# Designing a nanobody against a SpoVT-AbrB domain-containing protein

The target is a SpoVT-AbrB domain-containing protein from a marine sediment metagenome.

Target sequence: MKFRILNKSGHTTMTLETPIKIKREFDKLQKQGFKALTKEGKEIKKAEEIPNTVEELVFGKDAKYSGKRGD

Starting nanobody, numbered sequentially: QVQLVETGGGLVQAGGSLRLSCVASGGTFRIYLMGWFRQAPGKERDFVAGINVEDGKTYYQDSVKGRFTISRDNAKNTVYLQMNSLKPEDTAVYYCKALLFLLDEDDGAYIVWGRGTLVTVSS

Here is the predicted structure of the unmutated complex.
């Protein structure tokens, strides 16, 4: 499983091989305000909900300046 | 200030077609992905179609496969949703979503939503 995180100094990719590591890093990023997206842009709200077919998640934060916020 | 603006919604009879457009503007940015979501009254916002800009791959919800086509115009930062063979069940507010990078700032990627455009399909 790969996590792609963009941050102030650039682009970070983590490779996470175990469910424990995946859950730990997922929860850490959520606590920092990131939302996890699949390649098609679907949000994954819990690490336990990651489909087995998903190989990569991309993490981003909500913008303040666009129209309606998501739920 | 990046914004997404949807156009092309309206009233159409079942079996008809509509083409939605979503234009990203307001700054210097690079789009990572764009997609369409819809929300019918009393329901959660649901994925419809998406396009990944890195590899050009497209994705569709099963209920719209073969009827809807997502496409992109790189020169205009625009994504389209061609909706054919429309059904009353397709009635919803359609929202554009993008994950993008702001090139003027050293911040990470941002999720941006449009304001939505209403599609009504009458029987």
């Amino acid at each position: 499983m790969k996590f792609r995180i963009l941050n102030k100094s650039g682009h970070t990719t983590m490779t996470l091989e175990t469910p424990i590591k995946i859950k730990r890093e997922f929860d850490k990023l959520q606590k920092q305000g990131f939302k996890a997206l699949t390649k098609e842009g679907k949000e994954i709200k819990k690490a336990e909900e990651i489909p087995n077919t998903v190989e990569e998640l991309v993490f981003g934060k909500d913008a303040k300046y666009s129209g309606k916020r998501g739920d | 200030q990046v914004q997404l603006v949807e156009t092309g919604g309206g009233l159409v009879q079942a079996g008809g077609s509509l083409r939605l457009s979503c234009v990203a503007s307001g700054g210097t940015f690079r789009i990572y992905l764009m997609g369409w979501f819809r929300q019918a009254p009393g329901k959660e916002r649901d994925f419809v179609a998406g396009i990944n800009v890195e590899d050009g791959k497209t994705y569709y919800q099963d209920s719209v496969k073969g009827r809807f086509t997502i496409s992109r115009d790189n020169a205009k930062n625009t994504v389209y949703l061609q909706m054919n063979s429309l059904k009353p069940e397709d009635t919803a507010v359609y929202y554009c979503k993008a994950l993008l990078f702001l090139l003027d700032e050293d911040d990470g990627a941002y999720i941006v939503w449009g304001r939505g455009t209403l599609v009504t399909v009458s029987s």

All structures here are computed, as is every verdict on whether a change strengthens, weakens or maintains binding; nothing was measured.

## 1. What does F101→I do?

F101 sits in the binder's CDR3. Its contacts are unknown because the starting design cannot be placed reliably on the target.

Result: Computed binding goes up sharply, and this variant becomes the current lead. I101 packs against target L6, N7 and K8, where a compact, branched side chain may fit better than a ring.

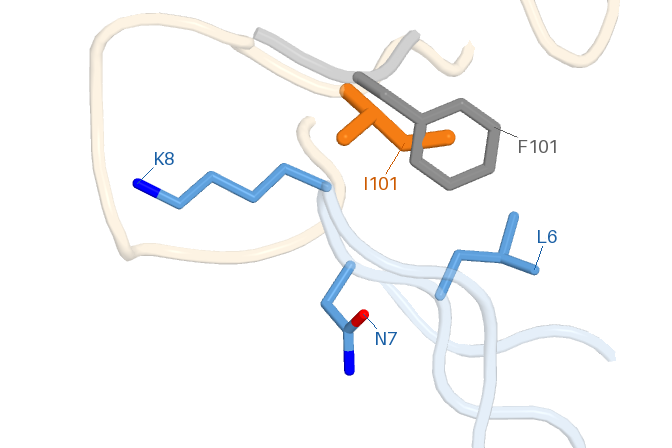
F101→I beside target L6, N7 and K8, with the old side chain gray, the new one orange and target residues blue. Here and below, any dashes link polar atoms that lie close in one sampled model; the text follows the consensus of the predictions, so the two can differ.

## 2. How does Y110→F fare?

Y110, also in CDR3, rests against target A63.

Result: Computed binding goes down. F110 still meets A63, but binder W113 loses a backbone hydrogen bond to target G67. Removing the hydroxyl while keeping the ring may shift the neighboring chain.

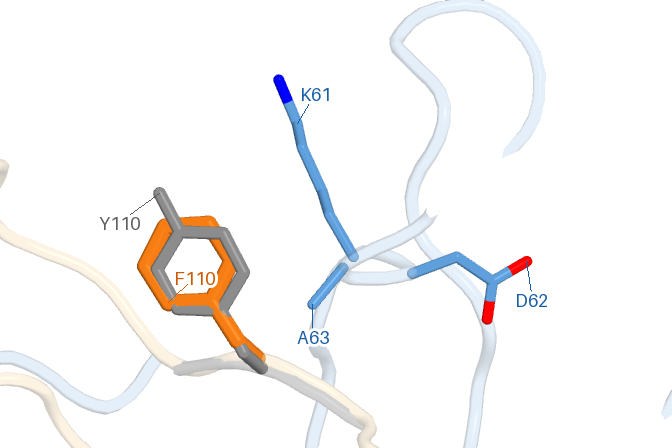
Y110→F with target K61, D62 and A63.

## 3. What happens with Y59→H?

In CDR2, Y59 lies against target K39 and E40.

Result: Predicted binding drops steeply. H59 keeps E40 but loses K39, although binder L99 gains contact with target L6. The smaller, more polar ring probably covers these long side chains less well.

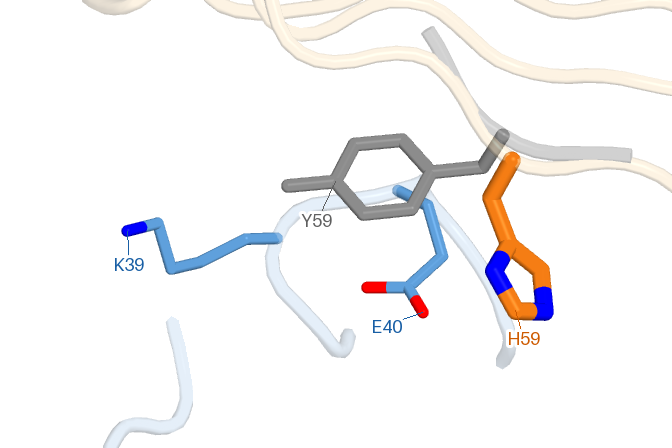
Y59→H with target K39 and E40.

## 4. What about G108→P?

G108 in CDR3 only grazes target L6 and N7.

Result: Computed binding goes up, and the change is carried forward. P108 packs against target F34 and K61. Proline offers a nonpolar ring where glycine has no side chain, and it may also stiffen the loop.

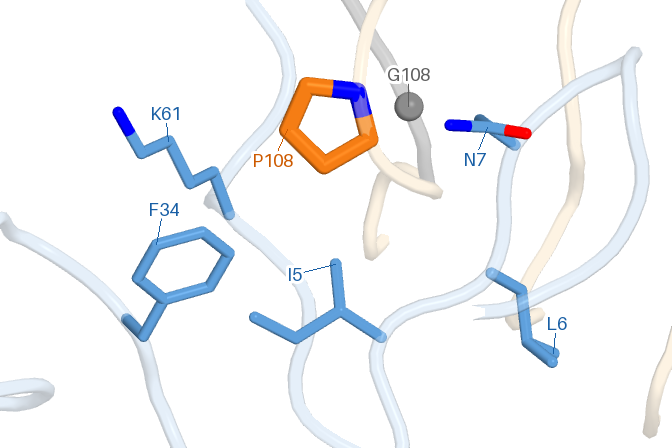
G108→P with target I5, L6, N7, F34 and K61.

## 5. What does L103→Y/I111→D do?

Both changes are in CDR3. L103 brushes target K8. I111 packs against target K35, L37, G60 and K61 and forms backbone hydrogen bonds with K61 and A63.

Result: Computed binding falls sharply, and the binder has no reliable placement. Putting a charge into I111's largely nonpolar site is plausibly costly, but the pair cannot separate that from the tyrosine's effect.

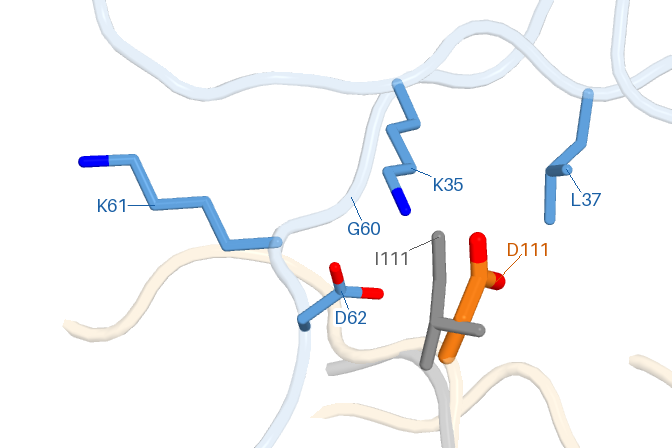
I111→D laid onto the earlier design's pose, with target K35, L37, G60, K61 and D62.

## 6. How does D106→S fare?

D106 in CDR3 lightly touches target N7, K8 and S9.

Result: Predicted binding goes down by a large margin. S106 makes no consistent contact with the target, perhaps because serine is too short to hold this part of the loop against it.

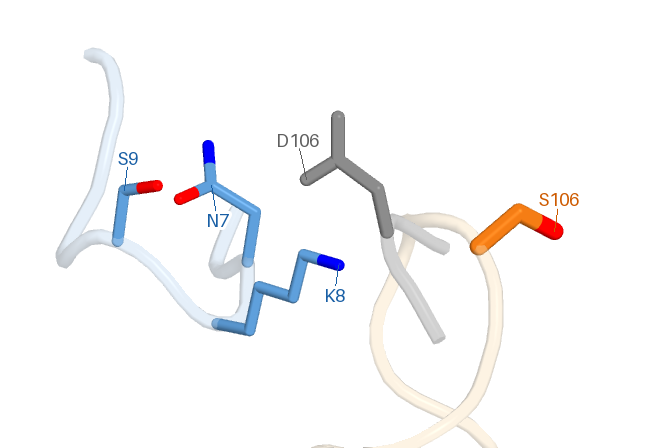
D106→S with target N7, K8 and S9.

## 7. What happens with L103→F?

The binder's L103 has only a glancing contact with target K8.

Result: The variant shows a large loss in computed binding. F103 grazes K8 just as leucine does, so the contacts do not explain it. An aromatic ring here may disturb the loop's shape.

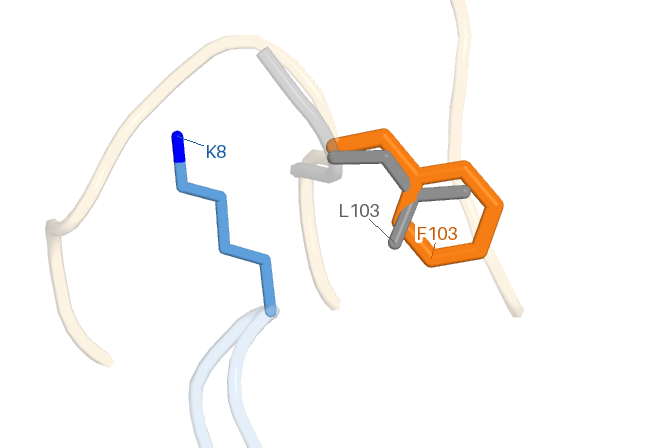
L103→F with target K8.

## 8. What about E105→T/Y110→V?

Within CDR3, E105 skims target K8 and Y110 lies against target A63.

Result: Computed binding goes up, making this the current lead. T105 and V110 keep those same contacts, and the gains appear nearby. Binder D106 forms a hydrogen bond to target N7, involving the backbone, and a salt bridge with K8, while binder P108 packs against target I5. The smaller side chains may let the loop settle, though neither change can be credited alone.

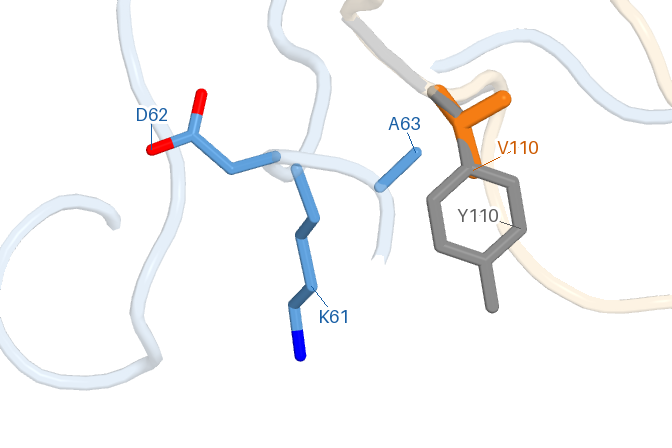
Y110→V with target K61, D62 and A63.

## 9. What does A109→Y do?

A109 in CDR3 packs against target L6 and pairs its backbone with those of L6 and K61.

Result: Computed binding plunges, and the model no longer settles on a pose. With the backbone held so close to the target, there is probably no room for tyrosine.

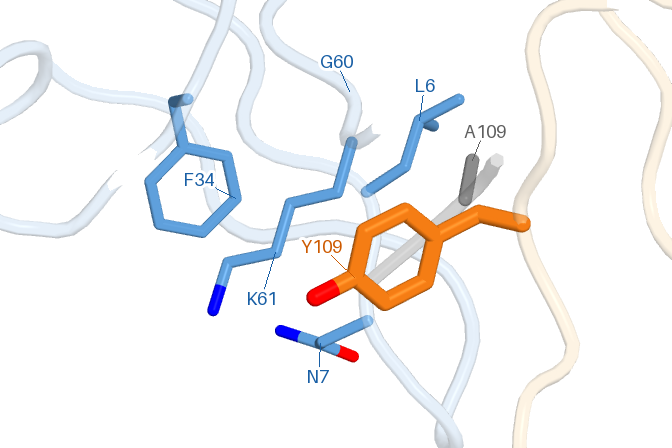
A109→Y with target L6, N7, F34, G60 and K61.

## 10. How does L102→Y fare?

L102 in CDR3 makes only faint contact with target K8.

Result: Predicted binding goes down. Y102 is just as peripheral, but binder D106 loses its hydrogen bond to target N7, and binder P108 and A109 stop packing against target I5 and L6, respectively. The larger residue seems to displace other parts of the loop.

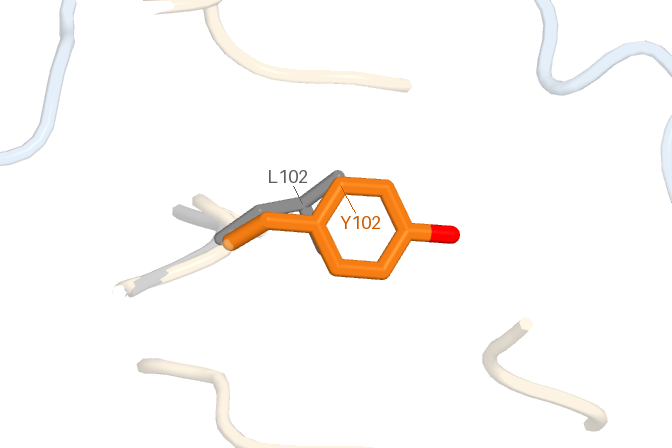
L102→Y, with no target residue close enough to be drawn.

## 11. What happens with I101→L/P108→L?

In CDR3, I101 covers target L6, N7 and K8, while P108 meets target I5 and F34.

Result: Computed binding goes down steeply. L101 loses K8, L108 loses I5, and binder D106 gives up its hydrogen bond and salt bridge. New contacts, from binder L103 and D107 to target K8 and from binder Y59 to target K39, do not compensate. Shape probably matters beyond hydrophobicity, though either change could be responsible.

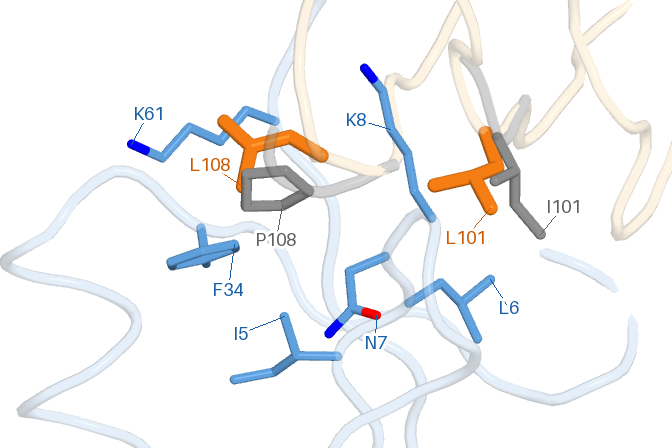
I101→L/P108→L with target I5, L6, N7, K8, F34 and K61.

## 12. What about L103→D?

In the current lead, L103 still just brushes target K8.

Result: Computed binding holds about steady, and the lead stays. D103 also grazes K8, without forming a salt bridge. Together with the phenylalanine variant, this suggests the position accepts charge more readily than aromatic bulk.

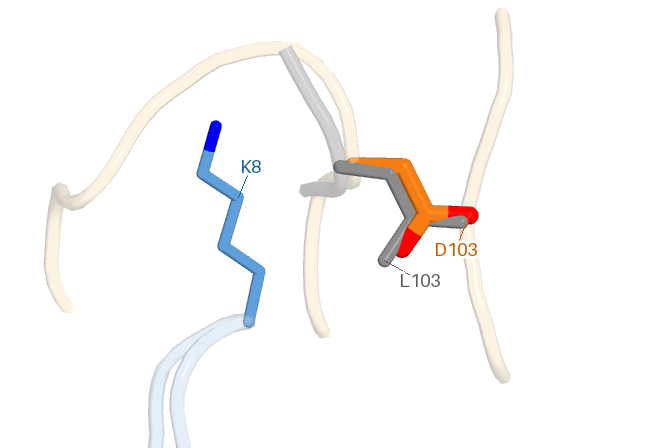
L103→D with target K8.

## 13. What does D106→N do?

The binder's D106 now has a hydrogen bond to target N7 and a salt bridge with K8.

Result: Predicted binding is essentially unchanged, and the change is not kept. N106 retains the hydrogen bond but loses the salt bridge. Since serine fares poorly in an earlier lead, aspartate's size and shape may matter more than its charge.

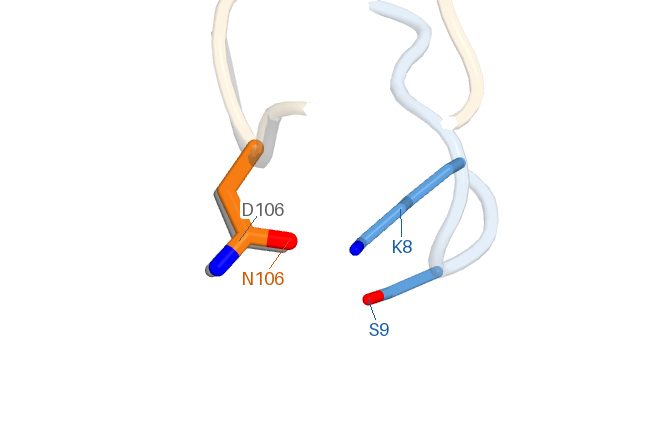
D106→N with target K8 and S9.

## 14. How does N52→D fare?

N52 in CDR2 hydrogen-bonds to the backbone of target K39.

Result: Computed binding goes down. D52 trades that bond for a salt bridge with K39. Binder L33 and Y59 gain packing on K39, but L33 loses target G41 and binder K97 stops packing against target L37. Aspartate lacks asparagine's hydrogen-bond donor, which may help position this part of the interface.

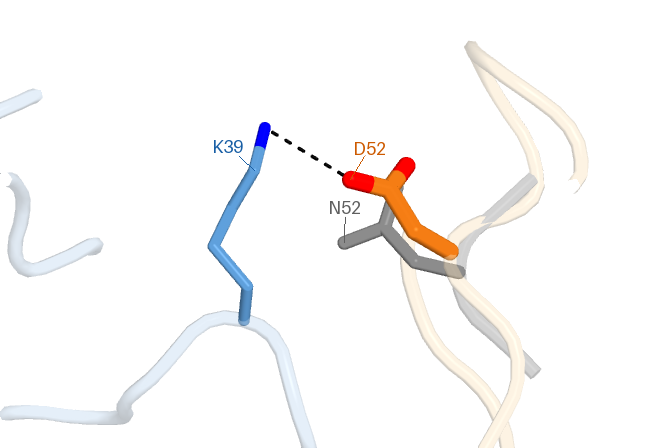
N52→D with target K39.

## 15. What happens with Y59→H/A109→L?

Y59 in CDR2 rests on target E40. A109 in CDR3 packs against target L6 and shares backbone hydrogen bonds with L6 and K61.

Result: A large drop in computed binding comes with no dependable pose. Y59→H is already costly alone, so leucine's share is uncertain, although crowding at 109 would match the tyrosine variant.

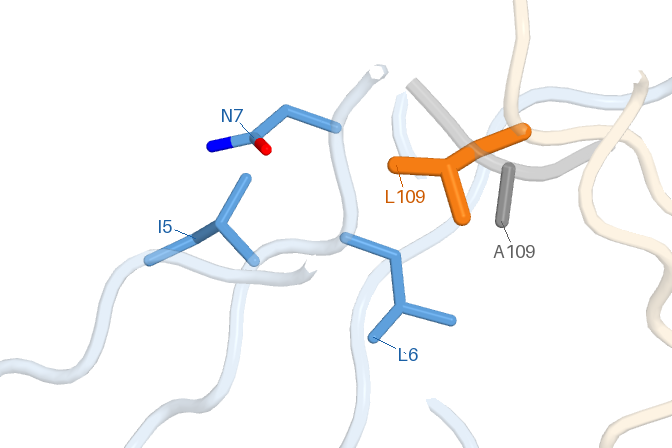
A109→L with target I5, L6 and N7.

## 16. What about I111→L?

I111 in CDR3 packs against target L37, G60 and K61, with backbone hydrogen bonds to K61 and A63.

Result: Predicted binding goes down. L111 keeps the backbone bonds and the packing on L37 and G60, but swaps side-chain contact with K61 for K35. Isoleucine's branching near the backbone may better suit this strand-like pairing.

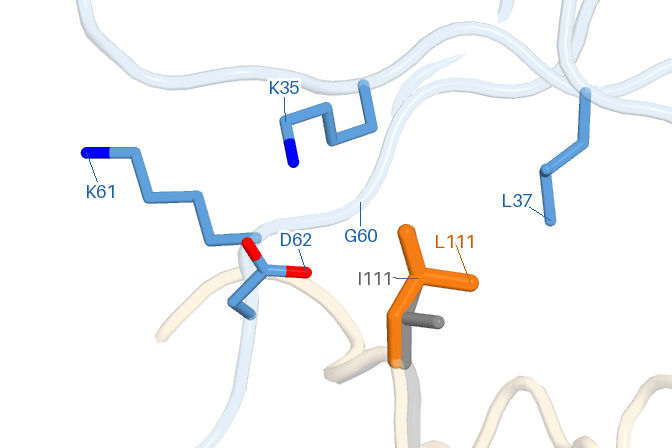
I111→L with target K35, L37, G60, K61 and D62.

## What this target wants from a binder

The best design is variant 8, carrying F101→I/E105→T/G108→P/Y110→V. Its computed binding is far above the start's, and its interface is predicted with confidence.

Final sequence: QVQLVETGGGLVQAGGSLRLSCVASGGTFRIYLMGWFRQAPGKERDFVAGINVEDGKTYYQDSVKGRFTISRDNAKNTVYLQMNSLKPEDTAVYYCKALLILLDTDDPAVIVWGRGTLVTVSS

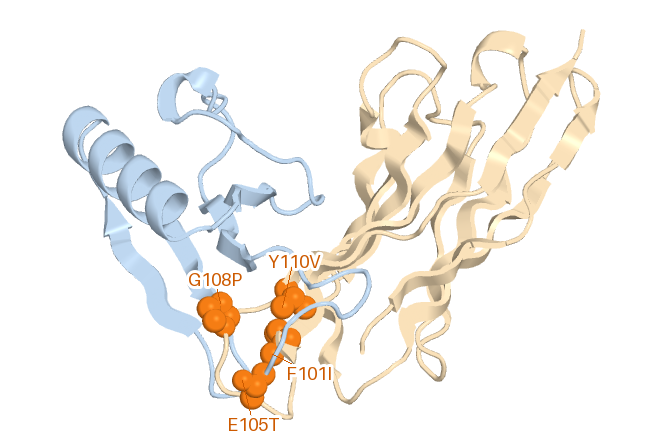
The final complex, with the target pale blue, the binder pale orange and side chains that differ from the start as orange spheres.

The predictions favor a CDR3 that pairs its backbone with target L6, K61 and A63 through binder A109 and I111. Position 109 seems to need a small side chain, and 111 prefers isoleucine against target L37, G60 and K61. Compact nonpolar residues complete the fit: I101 on the target's L6–K8 stretch, P108 on target I5 and F34, and V110, tested only with T105, on target A63. At binder position 106, aspartate or asparagine can hold the hydrogen bond to target N7.

Around the target's K39–K42 loop, the models favor the binder's neutral N52 and aromatic Y59. Several untested binder residues also contribute: L33, F47 and K97 meet that loop, Y32 and L99 pack against target V58, and E54 forms a salt bridge with target R4.

The predictions argue against aromatic rings at binder positions 101 to 103, bulk at 109, histidine at 59, serine at 106 and phenylalanine at 110. They also give little reason to chase the target's lysines with acidic residues: adding the salt bridge to K39 lowers computed binding, while removing the one to K8 leaves it about the same.